Designing a minibinder for a DUF3791 domain-containing protein from Eubacteriales

Target sequence: MNKINEYKMAMISIFEEKYGWSEIQAQKAIKDYDFQNAVKKCNYVALHDDPEVWVDAIYDWVNNRHELLEM

Starting minibinder, 92 residues: SALEDLAKRIQIVEAFIEQVEGLGLTEKQQRVIDRQYKFVESAYEKAIAAKEKADDPDDPDYELYLAYVAYVRFLLEQLMIFLWELFKKKQQ

Here is the predicted structure of the unmutated complex.
């Protein structure tokens, strides 16, 4: 399993434990933020932060965007 | 230089944040902006640190510097997406 997949699995686990999300919800949020392309294009520097840091940021970003689009 | 270009882009984004904040934000909206800006700030500081350590373009720290420059650009793009959507919503 490559570094990105290991990191994503950790993020998914934290989404499930901390926010009660399903794996499908977690995977969609990671995709909507475009996290995987950012990691690849930036020579993996995003992975220097802990996965929980990214989970919290993506959770807020995605949920607030969803609320804005529905209003 | 790339750092000078980033500093200018950050200043533009900061000015836009002030404009959007002036329109009145919910606590949740403000939290998103604050978190994304912290990522920008942290990545920018790491880019500076890496550049200061690099002796020449063949130094691994120079490659790290370029990677953090690209990372700052990505983070600014994500922040701008949110800010722009928020700004447009407030104008409707």
């Amino acid at each position: 399993m490559n570094k990105i997949n290991e990191y994503k699995m950790a993020m998914i686990s934290i989404f499930e434990e901390k926010y009660g999300w399903s794996e499908i919800q977690a995977q969609k949020a990671i995709k909507d933020y475009d996290f995987q392309n950012a990691v690849k294009k930036c020579n993996y520097v995003a992975l220097h932060d802990d996965p929980e840091v990214w989970v919290d940021a993506i959770y807020d970003w995605v949920n607030n965007r969803h609320e804005l689009l529905e209003m | 230089s790339a750092l000078e270009d980033l500093a200018k882009r950050i200043q533009i984004v900061e000015a836009f944040i002030e404009q959007v904040e002036g329109l009145g934000l919910t606590e949740k909206q403000q939290r998103v902006i604050d978190r994304q800006y912290k990522f920008v700030e942290s990545a920018y500081e790491k880019a500076i640190a890496a550049k200061e350590k690099a002796d020449d373009p063949d130094d691994p720290d120079y490659e790290l510097y370029l990677a953090y420059v690209a990372y700052v650009r990505f983070l600014l793009e994500q922040l701008m997406i949110f800010l722009w959507e928020l700004f447009k919503k407030k104008q409707q």

Binder helices 2 and 3 lie against a mostly helical site on the target, with aromatic Y33, W54 and W61, small A38, C42, V45 and A57, and charged D49, D60 and R65. All structures and binding verdicts here are predictions from modeled interfaces, not measurements. Each round changes the baseline, the best binder so far, and a substitution is kept only if it improves on it.

Problem: What does Q29→E, in helix 2, do?

Solution: Predicted affinity is about unchanged. Either side chain only grazes target N64 and L68, so the new charge has little to act on.

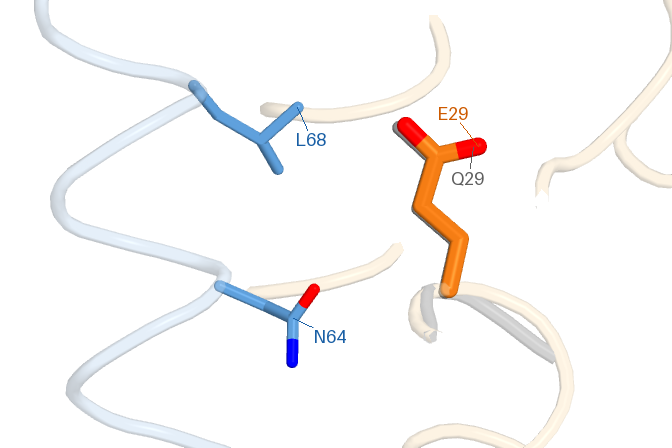
Q29→E near target N64 and L68, with the old side chain gray, the new one orange and target residues blue. In every panel, a dashed line is a polar contact in that particular model; a bond that most other predictions lack is treated as absent in the text.

Problem: How does A70→S, in helix 3, fare?

Solution: It is predicted to be harmless but no help. Serine, like alanine, barely reaches target K41 and C42.

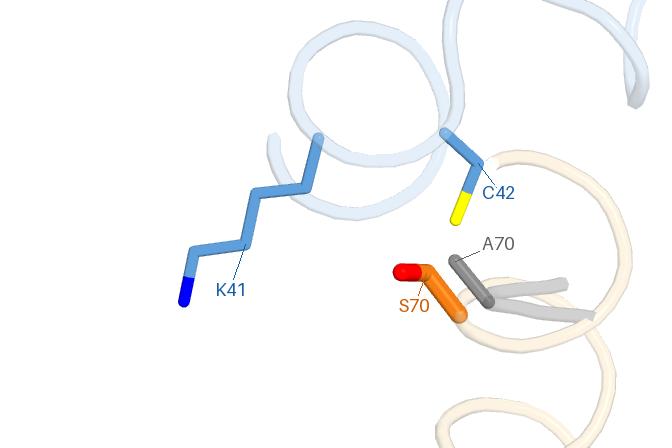
A70→S near target K41 and C42.

Problem: What follows from Y71→L, in helix 3?

Solution: It is expected to enhance affinity and is kept. Leucine retains tyrosine's packing on target C42, V45 and W54, though not A46. Binder R35 and Q36 gain contacts with target A57, and binder A67 with target V45, suggesting that the smaller side chain lets the helices settle closer.

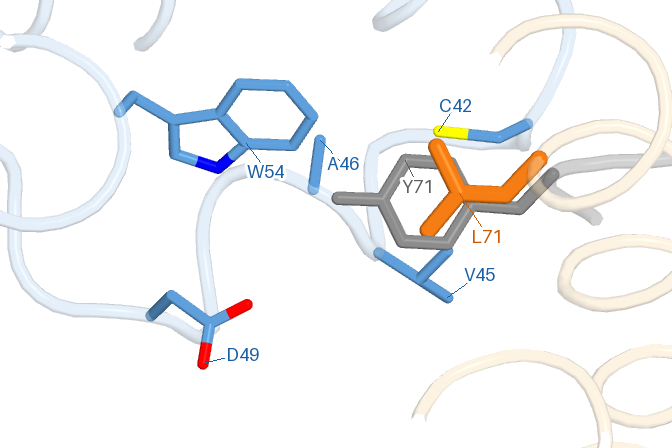
Y71→L with target C42, V45, A46 and W54.

Problem: What about A67→G, one turn away?

Solution: Predicted affinity increases, and glycine joins the baseline. Alanine packs on target C42 and V45, which glycine hardly touches, while binder L71 trades target C42 for A46. Removing the methyl may ease a tight fit, but the contacts give no clear explanation.

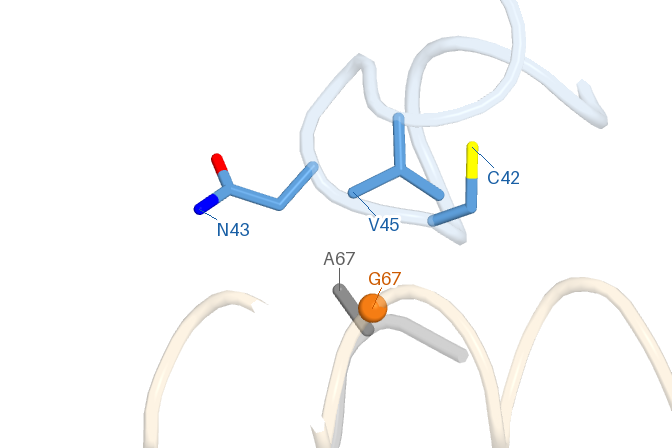
A67→G with target C42, N43 and V45.

Problem: How does E85→Y, late in helix 3, compare?

Solution: This is a poorer predicted binder. Tyrosine packs on target R65 and L69 but cannot replace glutamate's salt bridge to R65, the likely cost. Binder I81 and F82 also lose contact with that arginine.

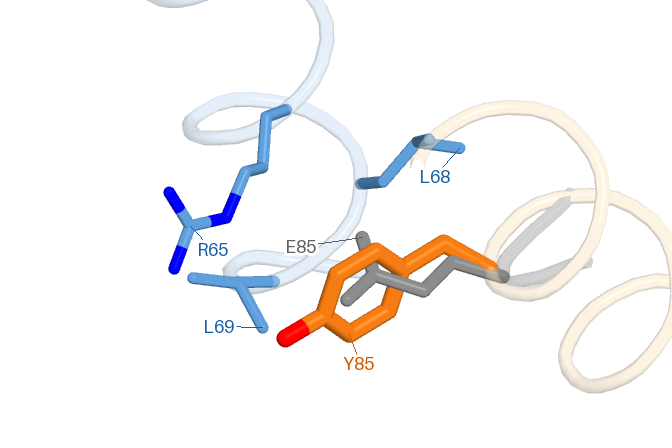
E85→Y with target R65, L68 and L69.

Problem: What does Q36→M, in helix 2, change?

Solution: It is expected to reduce affinity greatly. Methionine still packs on target W61 but lacks the amide with which glutamine hydrogen-bonds to target Y33 and the A57 backbone. Similar length is apparently not enough.

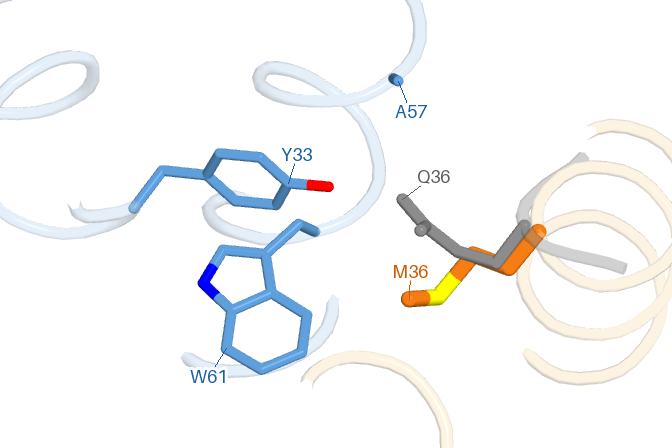
Q36→M with target Y33, A57 and W61.

Problem: What happens with F74→Y, in helix 3?

Solution: It is predicted to be very harmful. Phenylalanine packs on target Y33, D34 and A38, perhaps leaving no room for a hydroxyl. The variant cannot be placed reliably on the target, so its contacts are unknown.

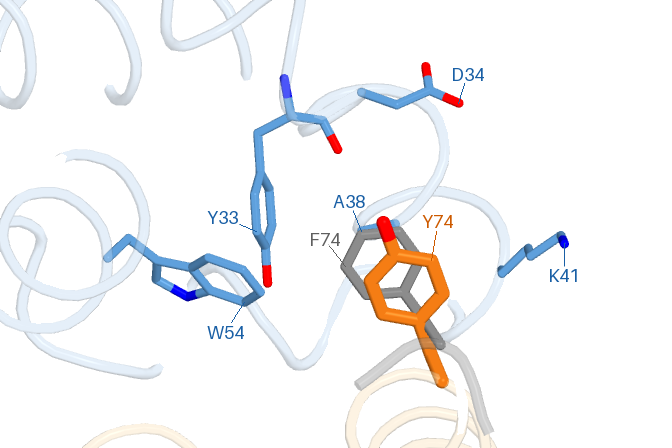
F74→Y with target Y33, D34 and A38.

Problem: How does E85→D fare?

Solution: Predicted affinity increases, and aspartate is carried forward. The salt bridge to target R65 survives, while packing moves from R65 to target L69. Together with the tyrosine result, this suggests that the charge matters and a shorter acid fits better.

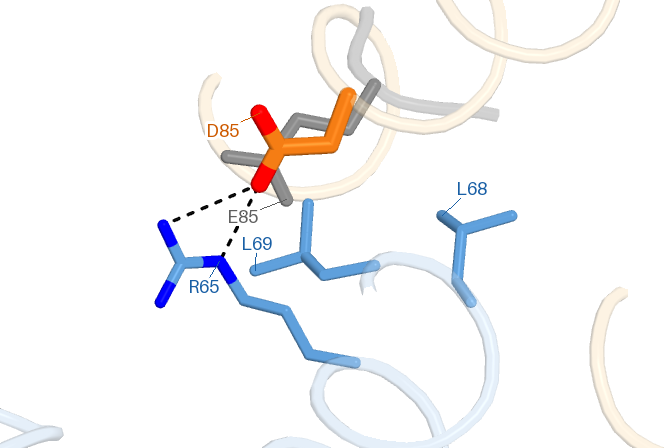
E85→D with target R65, L68 and L69.

Problem: What is the effect of F74→W?

Solution: Predicted affinity decreases sharply. Tryptophan keeps phenylalanine's partners and adds target W54, but hydrogen bonds from binder Y68 to target H48 and binder Q78 to the target Y33 backbone disappear. The larger ring probably displaces its own helix.

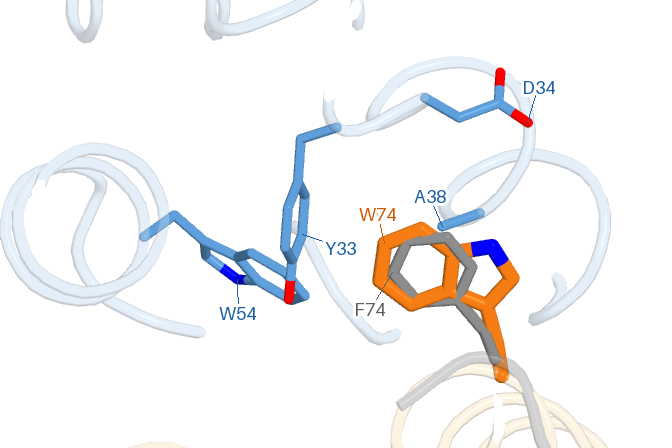
F74→W with target Y33, D34, A38 and W54.

Problem: What does K46→R, in helix 2, do?

Solution: It gives a better predicted binder and enters the baseline. Both residues form a salt bridge with target D49, though arginine's broad guanidinium may pair better with the carboxylate. Binder Q36 also gains packing on target Y33.

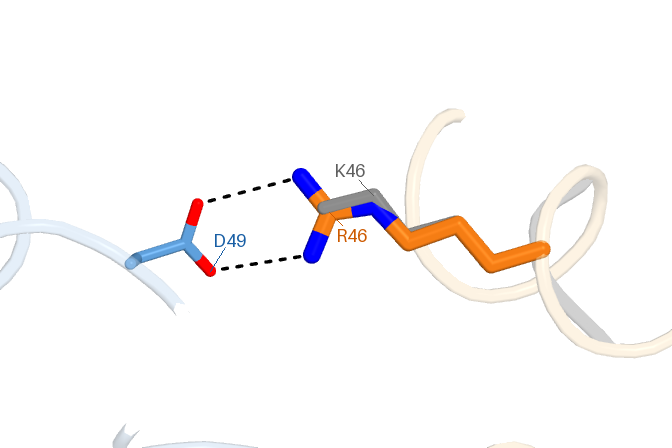
K46→R with target D49.

Problem: How does Q36→K compare?

Solution: It is predicted to be severely harmful. Glutamine's contacts with target Y33 and W61 vanish, and lysine merely brushes target N64. The binder shifts, breaking its R31 salt bridge to target D60. Neither replacement seems able to mimic the neutral amide.

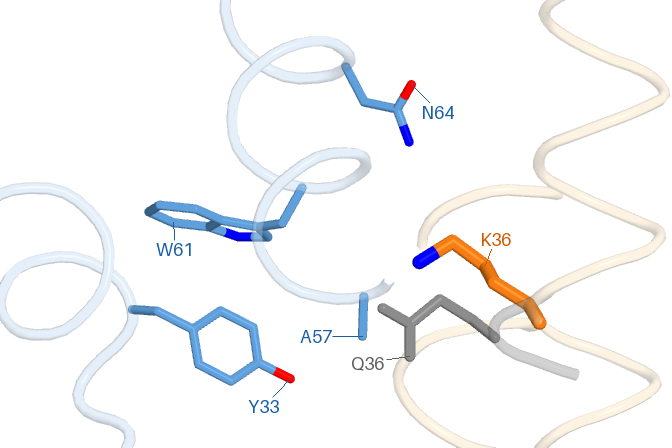
Q36→K with target Y33, A57, W61 and N64.

Problem: What do L75→M and F82→Y, both in helix 3, do together?

Solution: The pair is expected to reduce affinity. Methionine packs on target W54 as leucine does. Tyrosine keeps target N64 and R65 but exchanges W61 for L68, and binder Q36 loses target Y33. This round alone cannot apportion the blame.

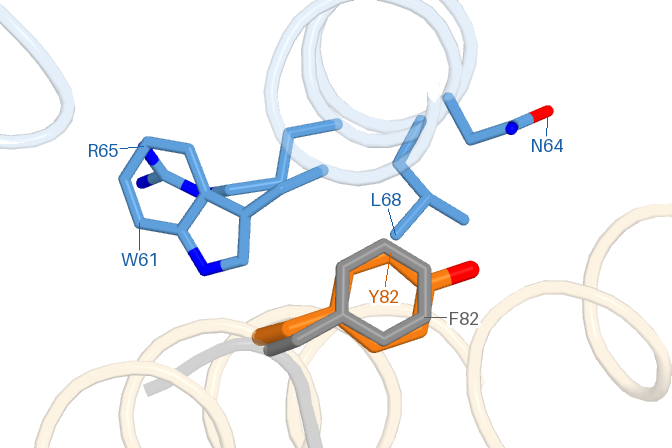
F82→Y with target W61, N64, R65 and L68.

Problem: What follows from L75→Y?

Solution: Predicted affinity decreases. Tyrosine still packs on target W54, but binder F39 loses that contact and binder Y68 loses its hydrogen bond to target H48. The extra bulk may crowd this patch.

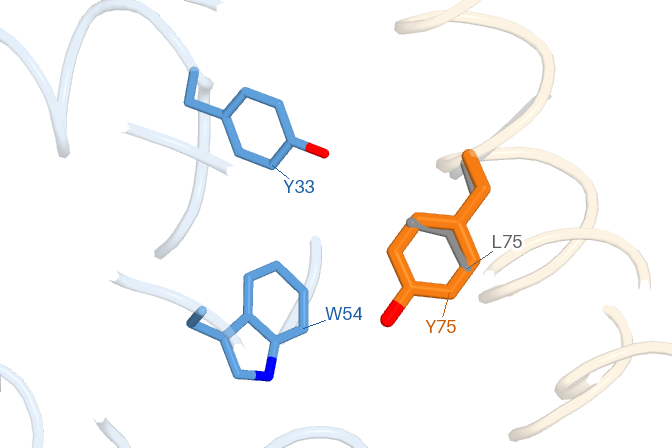
L75→Y with target Y33 and W54.

Problem: How does F82→Y fare alone?

Solution: This is a much poorer predicted binder. Of phenylalanine's target partners W61, N64 and R65, only R65 remains, and binder V32 also loses target W61. The hydroxyl seems to disturb packing enough to account for the earlier pair's loss.

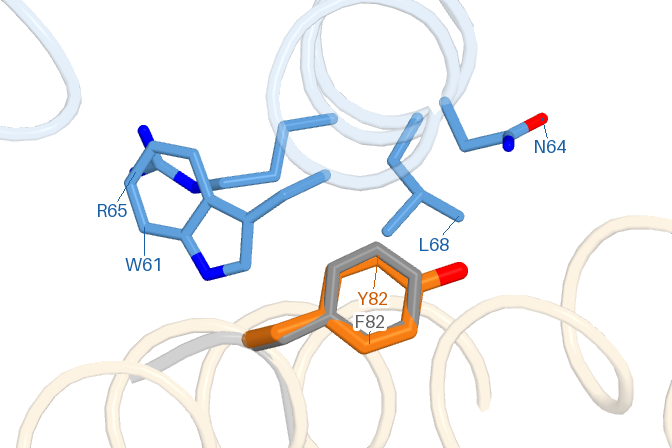
F82→Y with target W61, N64 and R65.

Problem: What do R35→T and F39→L, both in helix 2, do together?

Solution: The pair is predicted to be helpful, and both are kept. Threonine retains packing on target A57 but gives up target D56 and the salt bridge to D60. Leucine only skims target V53, W54 and A57, where phenylalanine packs. The lost contacts do not explain the gain, and neither substitution can be credited alone.

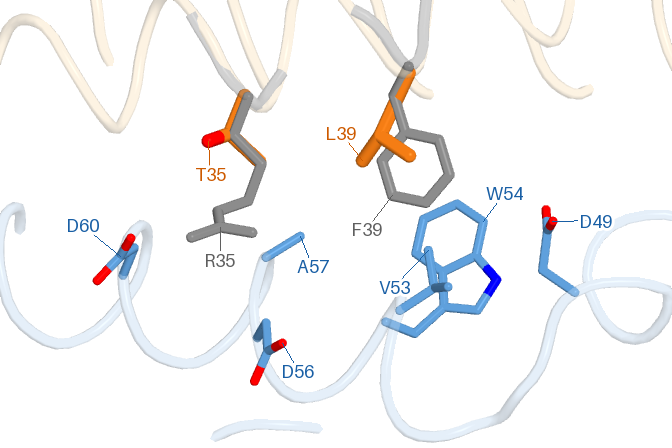
R35→T and F39→L with target V53, W54, D56, A57 and D60.

Problem: What is the effect of F82→L?

Solution: It is expected to reduce affinity. Leucine packs on target N64 but loses W61 and R65. Since tyrosine also does poorly, the site seems to prefer phenylalanine's particular shape and nonpolar ring.

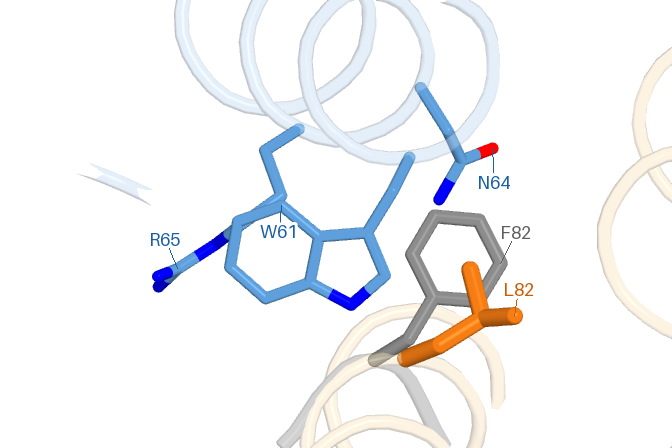
F82→L with target W61, N64 and R65.

Problem: What does A70→E change?

Solution: Predicted affinity holds about steady. Alanine now packs on target C42, and glutamate adds packing on target K41 without forming a salt bridge. A nearby opposite charge does not guarantee a gain.

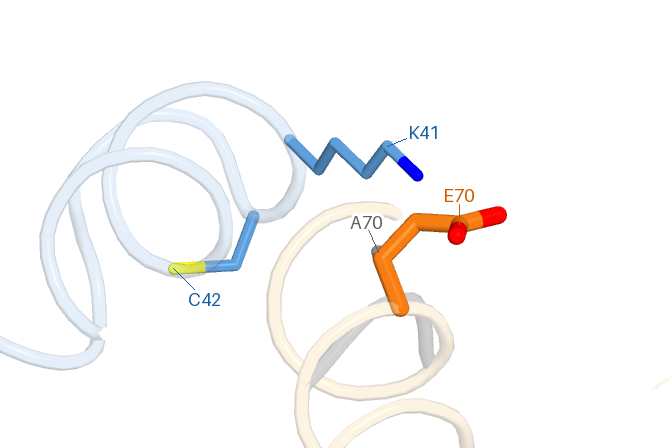
A70→E with target K41 and C42.

Problem: How does Q29→E fare on this baseline?

Solution: It is again predicted to be neutral. Glutamine lightly touches target N64 and L68, and glutamate only L68, so the position remains peripheral.

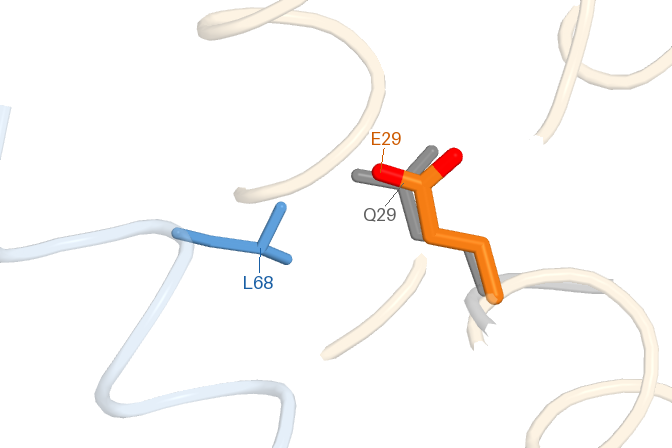
Q29→E near target L68.

Problem: What does K8→A, in helix 1, do?

Solution: It is predicted to be harmless, with no gain, probably because neither residue makes lasting contact with the target.

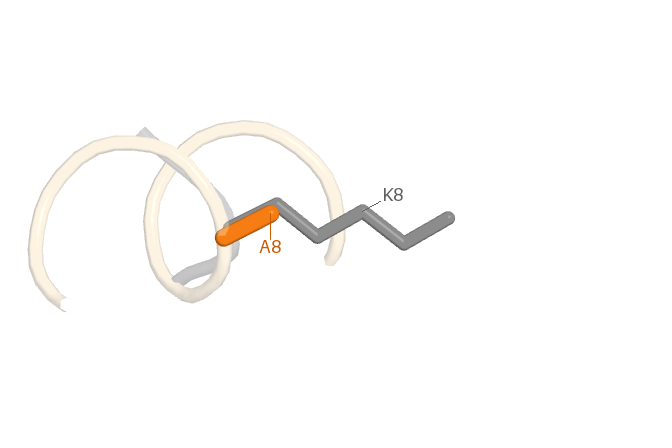
K8→A, with no target residue close enough to draw.

The best design carries R35→T, F39→L, K46→R, A67→G, Y71→L and E85→D. It is a far better predicted binder than the start, with a confidently modeled interface.

Final sequence: SALEDLAKRIQIVEAFIEQVEGLGLTEKQQRVIDTQYKLVESAYERAIAAKEKADDPDDPDYELYLGYVALVRFLLEQLMIFLWDLFKKKQQ

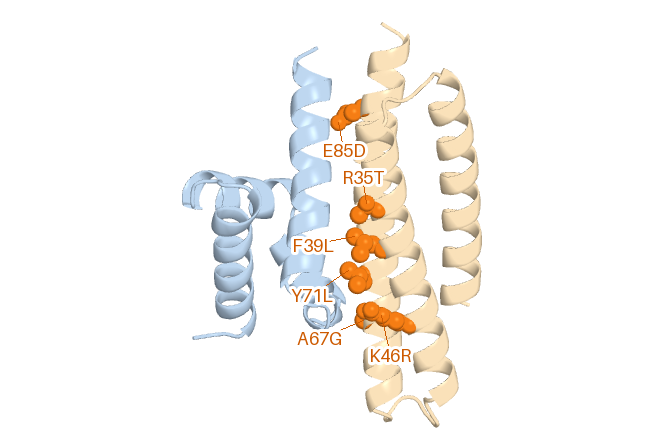
The final complex, with the target pale blue, the binder pale orange and side chains that differ from the start as orange spheres.

The predictions favor a binder that engages target Y33 and W61 through three demanding positions: the amide of Q36 and the plain rings of F74 and F82. Every replacement tried there lowers predicted affinity. Binder V32, Q78 and I81 add packing around target W61, though they are never varied.

Near target C42, V45 and W54, the predictions favor modest side chains: glycine at binder position 67 and leucine at 71 and 75. Binder T35 and L39 are favored as a pair. Charge is best placed where it forms a salt bridge, with binder R46 facing target D49 and binder D85 facing target R65, while binder R31 pairs with target D60.

The changes to avoid are losing the amide at binder position 36, enlarging 74 or adding a ring at 75, altering the ring at 82, and removing the acid at 85. The substitutions tried at 8, 29 and 70 make little predicted difference.